How does a nanobody grip a surface that offers little grease and plenty of charge? The site on this target, an OmpH family outer membrane protein from Flavobacteriaceae, is a largely polar stretch of helix and loop where acids lie near lysines. A binder must replace the water around these groups with suitable partners.

Target sequence: MKITALLLFLTLTFSHAQQYPPVTDGSKAIEAKADSISDAYDRELAMTAKQKALFKLKVEDYLIRRQKVESMYDGREELTALVELQAQETLDMNDILTRIQMQVYKKIKPEIQPLKIVKQK

Starting nanobody: QVQLVESGGGLVQAGGSLRLSCAASGFISSTPIMRWYRQAPGKEREWVAAIVSSTGSTYYADSVKGRFTISRDNAKNTVYLQMNSLKPEDTAVYYCNVKQDGPSGEEIHYWGQGTQVTVSA

Predicted structure:
């Protein structure tokens, strides 16, 4: 029985139904998350194929930046950095989305990409 | 309750190597960030390295890049810090840290008691 592979993802928890064959390719996990986020926005933005491809790459870039912040910082410093990343991602979307799409993007962003609750200690 | 136990510290000559281990027990979420910190006498505790459990991504403080390697054995719930080319300024108590999300989205931190690393000139 491949309990070791199951143990890598599920030994202590089923909270995300994760499997533990090796955690070896972080780009695929981030790419999948960027796809999910981009699809959620597309339901409201009706992006062109070109817009959606660029949007997904931008989301992916910021997911990588967020992961680094979460790894290196804690508490108020982490929250400050995450707020700055979220603001910068929003500004970068001006190069991809139309003005009307940007209004909707900003309105729905707190629901689709909520800022993580970070407590200092 | 998560408990962390570091081991592998000791006295080593400059240029030598040591491998630290941190065994974790108790509930660990599917997405923890596992980290090493260190504290030299008279100095503040500083971040050294991190591994993101879900992606396997690793991050290092500039002072240790190229010399230290963080890794994880998911089957044993153990994280390692391989320290090569050790310098006297690496002398410190090394702490294992687990950072994970709580049930309400708060950050939860667990710390080990530390293991002493002493690097003689």
């Amino acid at each position: 029985m491949k309990i070791t592979a199951l143990l890598l993802f599920l030994t202590l928890t089923f909270s995300h139904a994760q499997q533990y064959p090796p955690v070896t390719d972080g780009s695929k996990a981030i790419e999948a998350k960027a796809d999910s986020i981009s699809d959620a926005y597309d339901r409201e933005l009706a992006m062109t194929a070109k817009q959606k491809a660029l949007f997904k790459l931008k989301v992916e870039d910021y997911l990588i930046r967020r992961q680094k912040v979460e790894s290196m910082y804690d508490g108020r410093e982490e929250l400050t950095a995450l707020v700055e990343l979220q603001a910068q991602e929003t500004l970068d979307m001006n190069d991809i989305l139309t003005r009307i799409q940007m209004q909707v993007y900003k309105k729905i962003k707190p629901e689709i990409q909520p800022l993580k609750i970070v407590k200092q200690k | 309750q998560v408990q962390l136990v570091e081991s592998g510290g000791g006295l080593v000559q400059a240029g030598g190597s040591l491998r630290l281990s941190c065994a974790a027990s108790g509930f660990i979420s599917s997405t923890p960030i596992m980290r090493w910190y260190r504290q030299a006498p008279g100095k503040e505790r500083e971040w050294v390295a991190a591994i993101v459990s879900s992606t396997g991504s690793t991050y290092y403080a500039d002072s240790v890049k190229g010399r230290f390697t963080i890794s994880r054995d998911n089957a044993k719930n153990t994280v390692y810090l391989q320290m090569n080319s050790l310098k006297p300024e690496d002398t410190a108590v090394y702490y294992c840290n687990v950072k994970q999300d709580g049930p309400s989205g708060e950050e939860i931190h667990y710390w080990g008691q530390g293991t002493q690393v002493t690097v003689s000139a």

Every structure and outcome here is a computational prediction judged at the interface, and none is measured. Numbering runs sequentially along each chain, and all changes are in the binder.

At the start, the binder's CDR2 lies against the target helix bearing Q67 and S71. Binder R35 and K99 form salt bridges with target D74, K99 also reaches target E78, and binder D101 pairs with target K116.

Binder V52 in CDR2 rests against target Q67, and H109 in CDR3 against target D74. What do V52F and H109N do together?

Prediction: The variant ranks higher and becomes the running best. The pose shifts, F52 spans target Q67 and E70, and N109 only grazes D74. The ring may cover more of the helix, though neither change is tested alone.

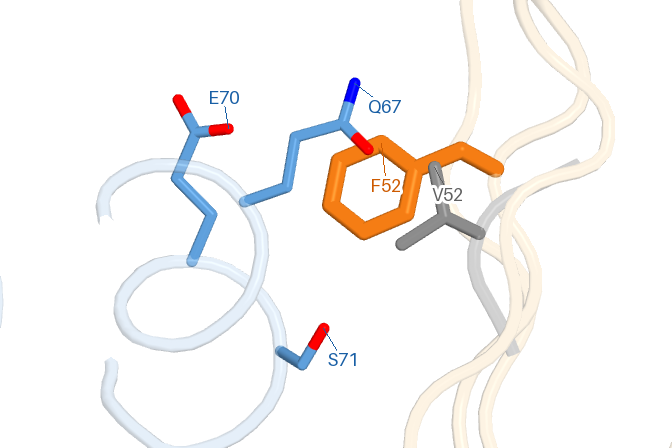
V52F beside target Q67, E70 and S71, with the old side chain gray, the new one orange and target residues blue. Here and below, any dashes link polar atoms that lie close in one sampled model; the text counts only contacts that most of the models share.

Binder R35 in CDR1 pairs with target D74 and hydrogen-bonds to the S71 backbone. S57 in CDR2 bonds to target Q67, while S104 in CDR3 has no steady partner. How does a variant with R35Y, S57R and S104K fare?

Prediction: It is predicted to bind far worse, with no reliable pose. Tyrosine cannot replace the salt bridge, a plausible but unisolated cause.

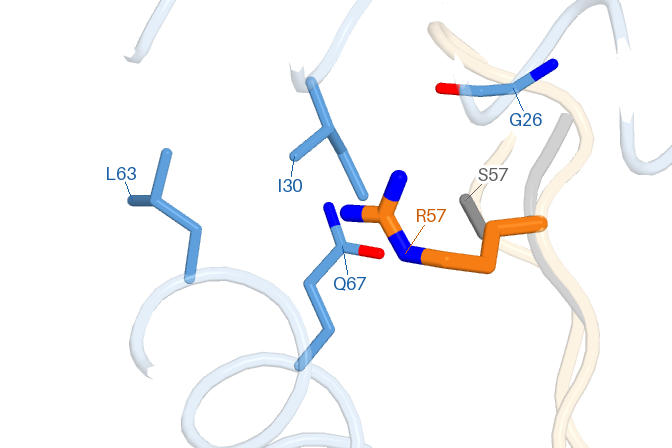
S57R, overlaid on the earlier pose, with target G26, I30, L63 and Q67.

In CDR2, binder A50 sits against target S71, and T55 touches target A29 while bonding backbone to backbone with G26. What follows from A50V and T55S?

Prediction: Predicted affinity decreases sharply, and no convincing complex forms. Valine may be too bulky beside S71, although the serine could also contribute.

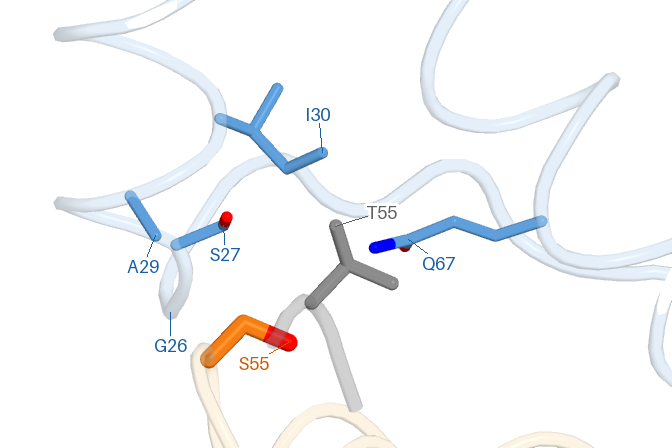
T55S with target G26, S27, A29, I30 and Q67.

Binder R35 holds target S71 and D74. In CDR3, E106 leans on target K119 and N109 brushes D74. What about R35Y, E106Y and N109S?

Prediction: This variant ranks far lower and has no dependable pose. Both variants carrying R35Y fare badly, which suggests that the arginine matters without proving it.

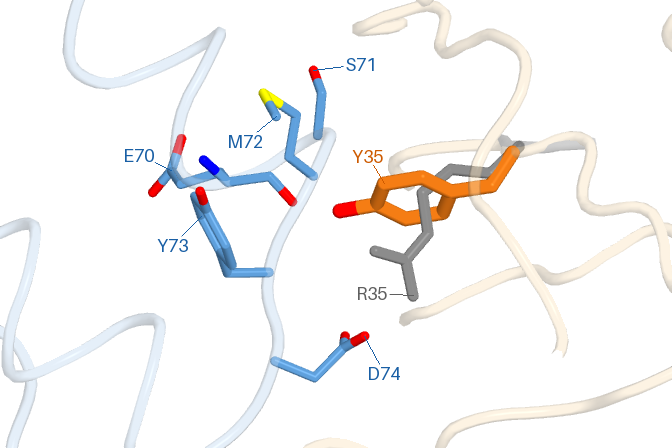
R35Y, overlaid on the earlier pose, with target E70, S71, M72, Y73 and D74.

Binder Y59 in CDR2 hydrogen-bonds to target Q67 and lies along Q67 and K68, while A50 meets S71. How do A50L and Y59F affect binding?

Prediction: They are predicted to diminish it greatly, leaving the placement uncertain. Crowding at position 50 is again a reasonable suspect.

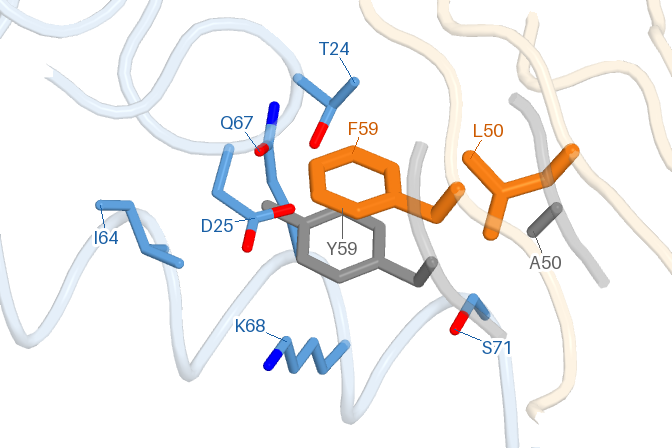
Y59F and A50L with target T24, D25, I64, Q67, K68 and S71.

Suppose Y59F, at that same contact with target Q67 and K68, comes with S104T at a position lacking steady contacts. What happens?

Prediction: The ranking is essentially unchanged, and the running best stays. F59 loses the hydrogen bond but lies against target Q67, K68 and S71, while T104 finds no steady partner. The hydroxyl seems dispensable, which points to A50L in the previous variant.

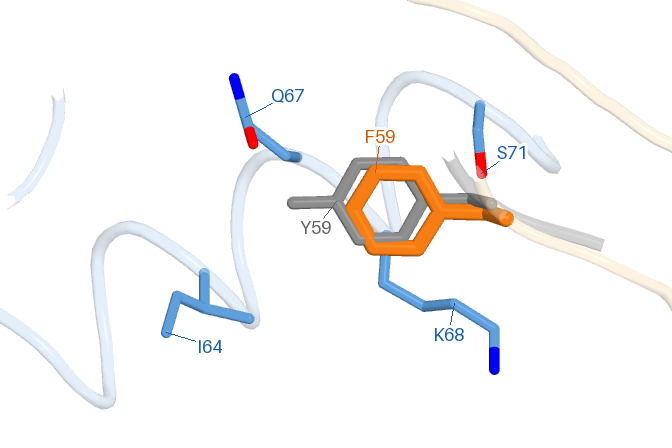
Y59F with target I64, Q67, K68 and S71.

What does Y59H alone make of the tyrosine's contacts with target Q67 and K68?

Prediction: The variant is expected to be a much weaker binder. In a shifted pose, H59 bonds to Q67 and touches S71, but the packing along Q67 and K68 is gone. That loss may be the cost in this setting.

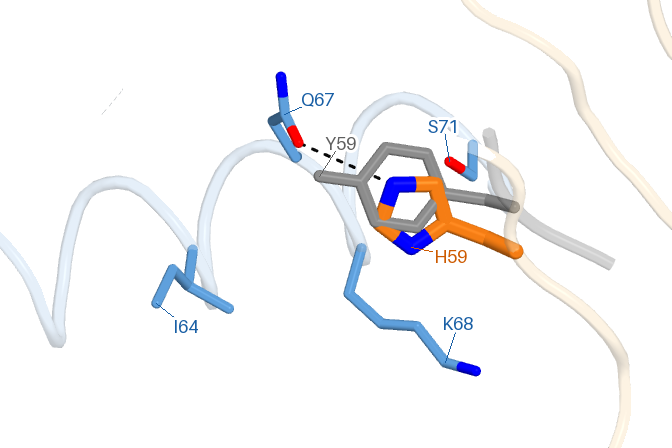
Y59H with target I64, Q67, K68 and S71.

Binder E107 in CDR3 pairs with target K116 and bonds to the G75 backbone, yet sits near the acids D74 and E78. What does the charge reversal E107R do?

Prediction: Predicted affinity holds about level, and the change is not kept. R107 forms salt bridges with target E70 and E78 and touches V118, but gives up the old bonds and approaches target R66. Gains and losses appear to cancel.

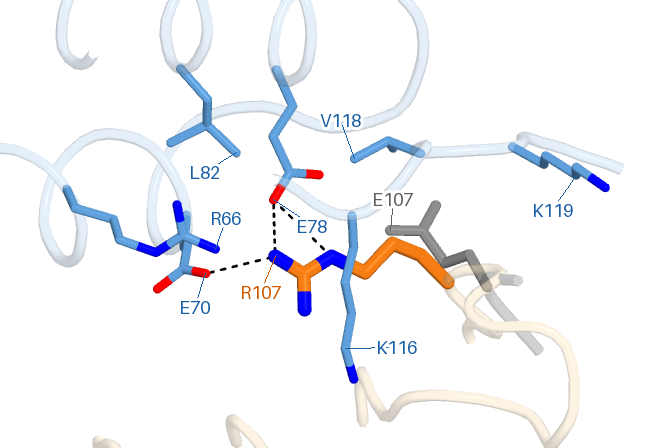
E107R with target R66, E70, E78, L82, K116, V118 and K119.

Binder T55 contacts target G26 and A29, and N109 skims D74. Where does a variant with T55S and N109R rank?

Prediction: It ranks about even with the running best, which stays. S55 only brushes target S27, A29 and Q67, while R109 rests on D74. Serine seems tolerable here, casting suspicion on A50V in the earlier pair.

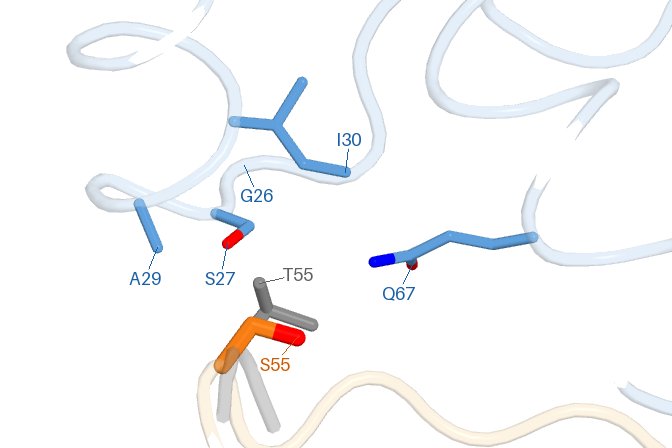
T55S with target G26, S27, A29, I30 and Q67.

Binder F52 covers target Q67 and the acidic E70. What is the effect of F52R?

Prediction: Binding is predicted to be far worse, and no trustworthy pose emerges. A flexible, charged chain apparently substitutes poorly for the ring, even beside an acid.

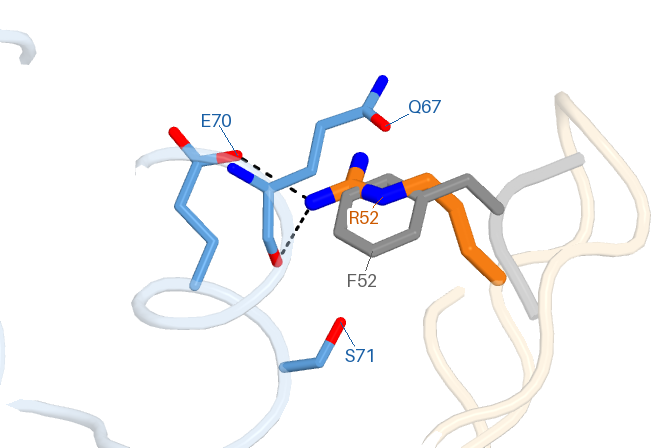
F52R with target Q67, E70 and S71.

Binder F52 lies on target Q67 and E70, E107 bonds to G75 and K116, and N109 grazes D74. How do F52Y, E107I and N109V fare?

Prediction: The variant ranks lower. The pose shifts, Y52 touches target Q67 and hydrogen-bonds to E70, I107 meets V118, and V109 hardly reaches D74. Losing the bonds of E107 may hurt, but the three effects cannot be separated.

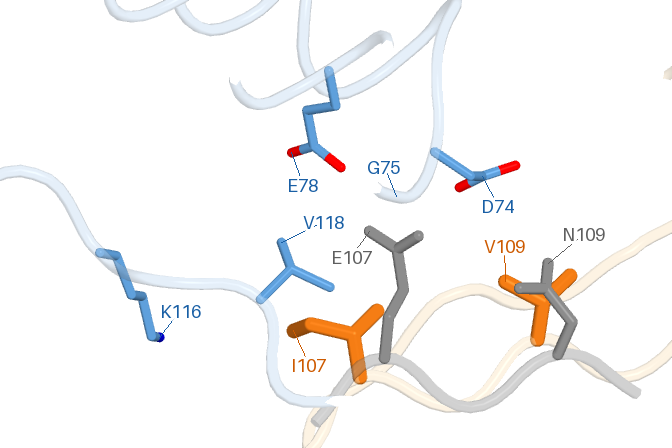
E107I and N109V with target D74, G75, E78, K116 and V118.

Binder T55 has a backbone bond to target G26 and rests on A29. What does T55D do?

Prediction: It is predicted to boost binding and joins V52F and H109N in the running best. In a shifted pose, D55 keeps both contacts, presses against G26 and adds a hydrogen bond to target Q67. A carboxylate accepts hydrogen bonds well from an amide, which may explain the gain.

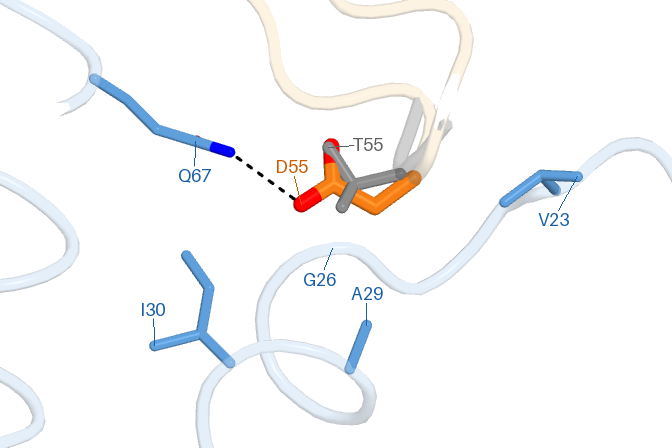
T55D with target V23, G26, A29, I30 and Q67, the old binder overlaid on the new pose.

Binder Y59 now lies against target I64, Q67 and K68 and bonds to Q67. Neither P32 in CDR1 nor S104 has a steady contact. What comes of P32A, Y59H and S104G?

Prediction: Predicted affinity increases, and all three enter the running best. The pose shifts, with H59 bonding to Q67 and this time retaining the packing on Q67 and K68. Binder framework residue W47 also reaches K68, G104 grazes target K119, and A32 has no steady partner. Altered loop flexibility or the presence of D55 may accommodate histidine, but no single change can be credited.

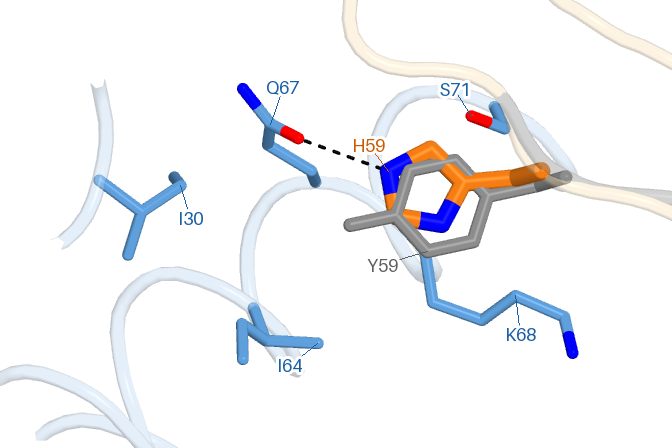
Y59H with target I30, I64, Q67, K68 and S71.

Binder G104 makes only glancing contact with target K119. How does G104K compare?

Prediction: The rank scarcely moves, so glycine stays. K104 likewise just brushes K119, suggesting a position too peripheral for its side chain to matter much.

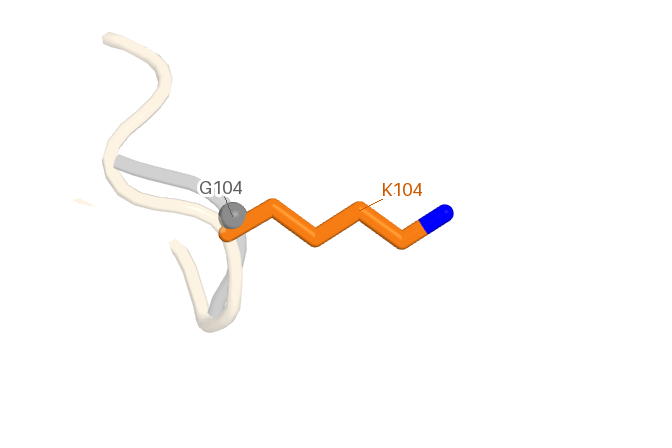
G104K, with the old binder overlaid on the new pose and no target residue near enough to draw.

Binder F52 covers target Q67 and E70, G56 in CDR2 has no steady contact, and D101 in CDR3 pairs with target K116. What do F52K, G56M and D101E bring?

Prediction: A much weaker binder is expected, with no settled pose. Losing the ring fits the F52R result, though either companion change could contribute.

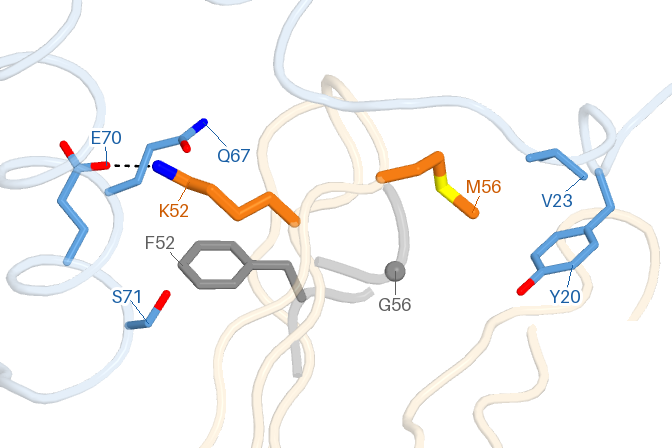
F52K and G56M with target Y20, V23, Q67, E70 and S71.

With binder F52 on target Q67 and E70, and S57 bonded to Q67, what happens when F52R comes with S57N?

Prediction: The variant is predicted to bind worse. R52 touches Q67 and forms a salt bridge with E70, while N57 bonds to target T24 and Q67 and rests on G26 and Q67. Binder D55 trades target A29 for G26. The added bonds do not explain the decline, but exposed polar pairs may be worth less than the ring's packing.

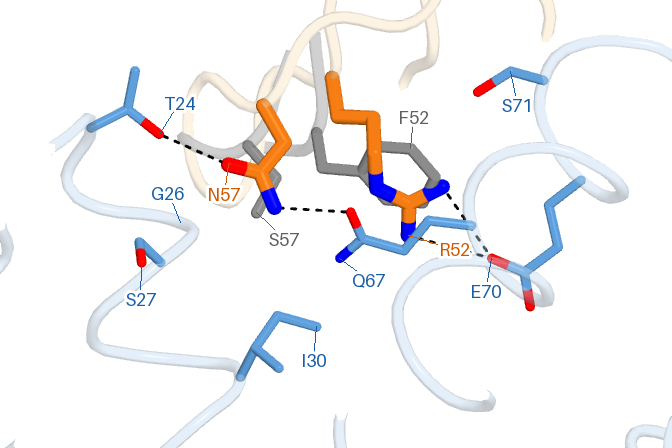
S57N and F52R with target T24, G26, S27, I30, Q67, E70 and S71.

The best design overall carries P32A, V52F, T55D, Y59H, S104G and H109N. It ranks far higher than the start, and its interface is predicted with confidence.

Final nanobody: QVQLVESGGGLVQAGGSLRLSCAASGFISSTAIMRWYRQAPGKEREWVAAIFSSDGSTHYADSVKGRFTISRDNAKNTVYLQMNSLKPEDTAVYYCNVKQDGPGGEEINYWGQGTQVTVSA

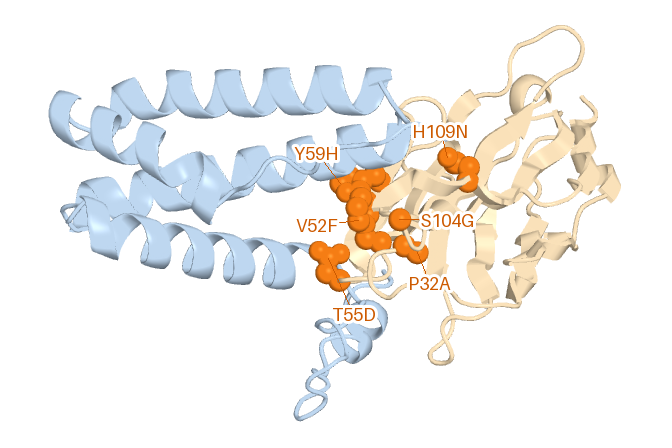
The final complex, with the target pale blue, the binder pale orange and side chains that differ from the start as orange spheres.

The predictions favor a binder that combines packing with hydrogen bonds along the target helix from Q67 to S71. Phenylalanine at binder position 52 covers Q67 and E70, while D55, S57 and H59 all bond to Q67. Position 59 seems to need a ring that stays against Q67 and K68, which histidine manages only in some settings. Small A50 and framework W47 fit against S71.

Beyond the helix, the favored design keeps binder R35 and K99 at the target's acidic D74 and E78 patch, and binder D101 at target K116. Positions 104 and 109 look permissive. The predictions argue against a positive charge at 52 and, less directly, against enlarging A50 or replacing R35 with tyrosine. An extra salt bridge alone is no assurance of stronger predicted binding.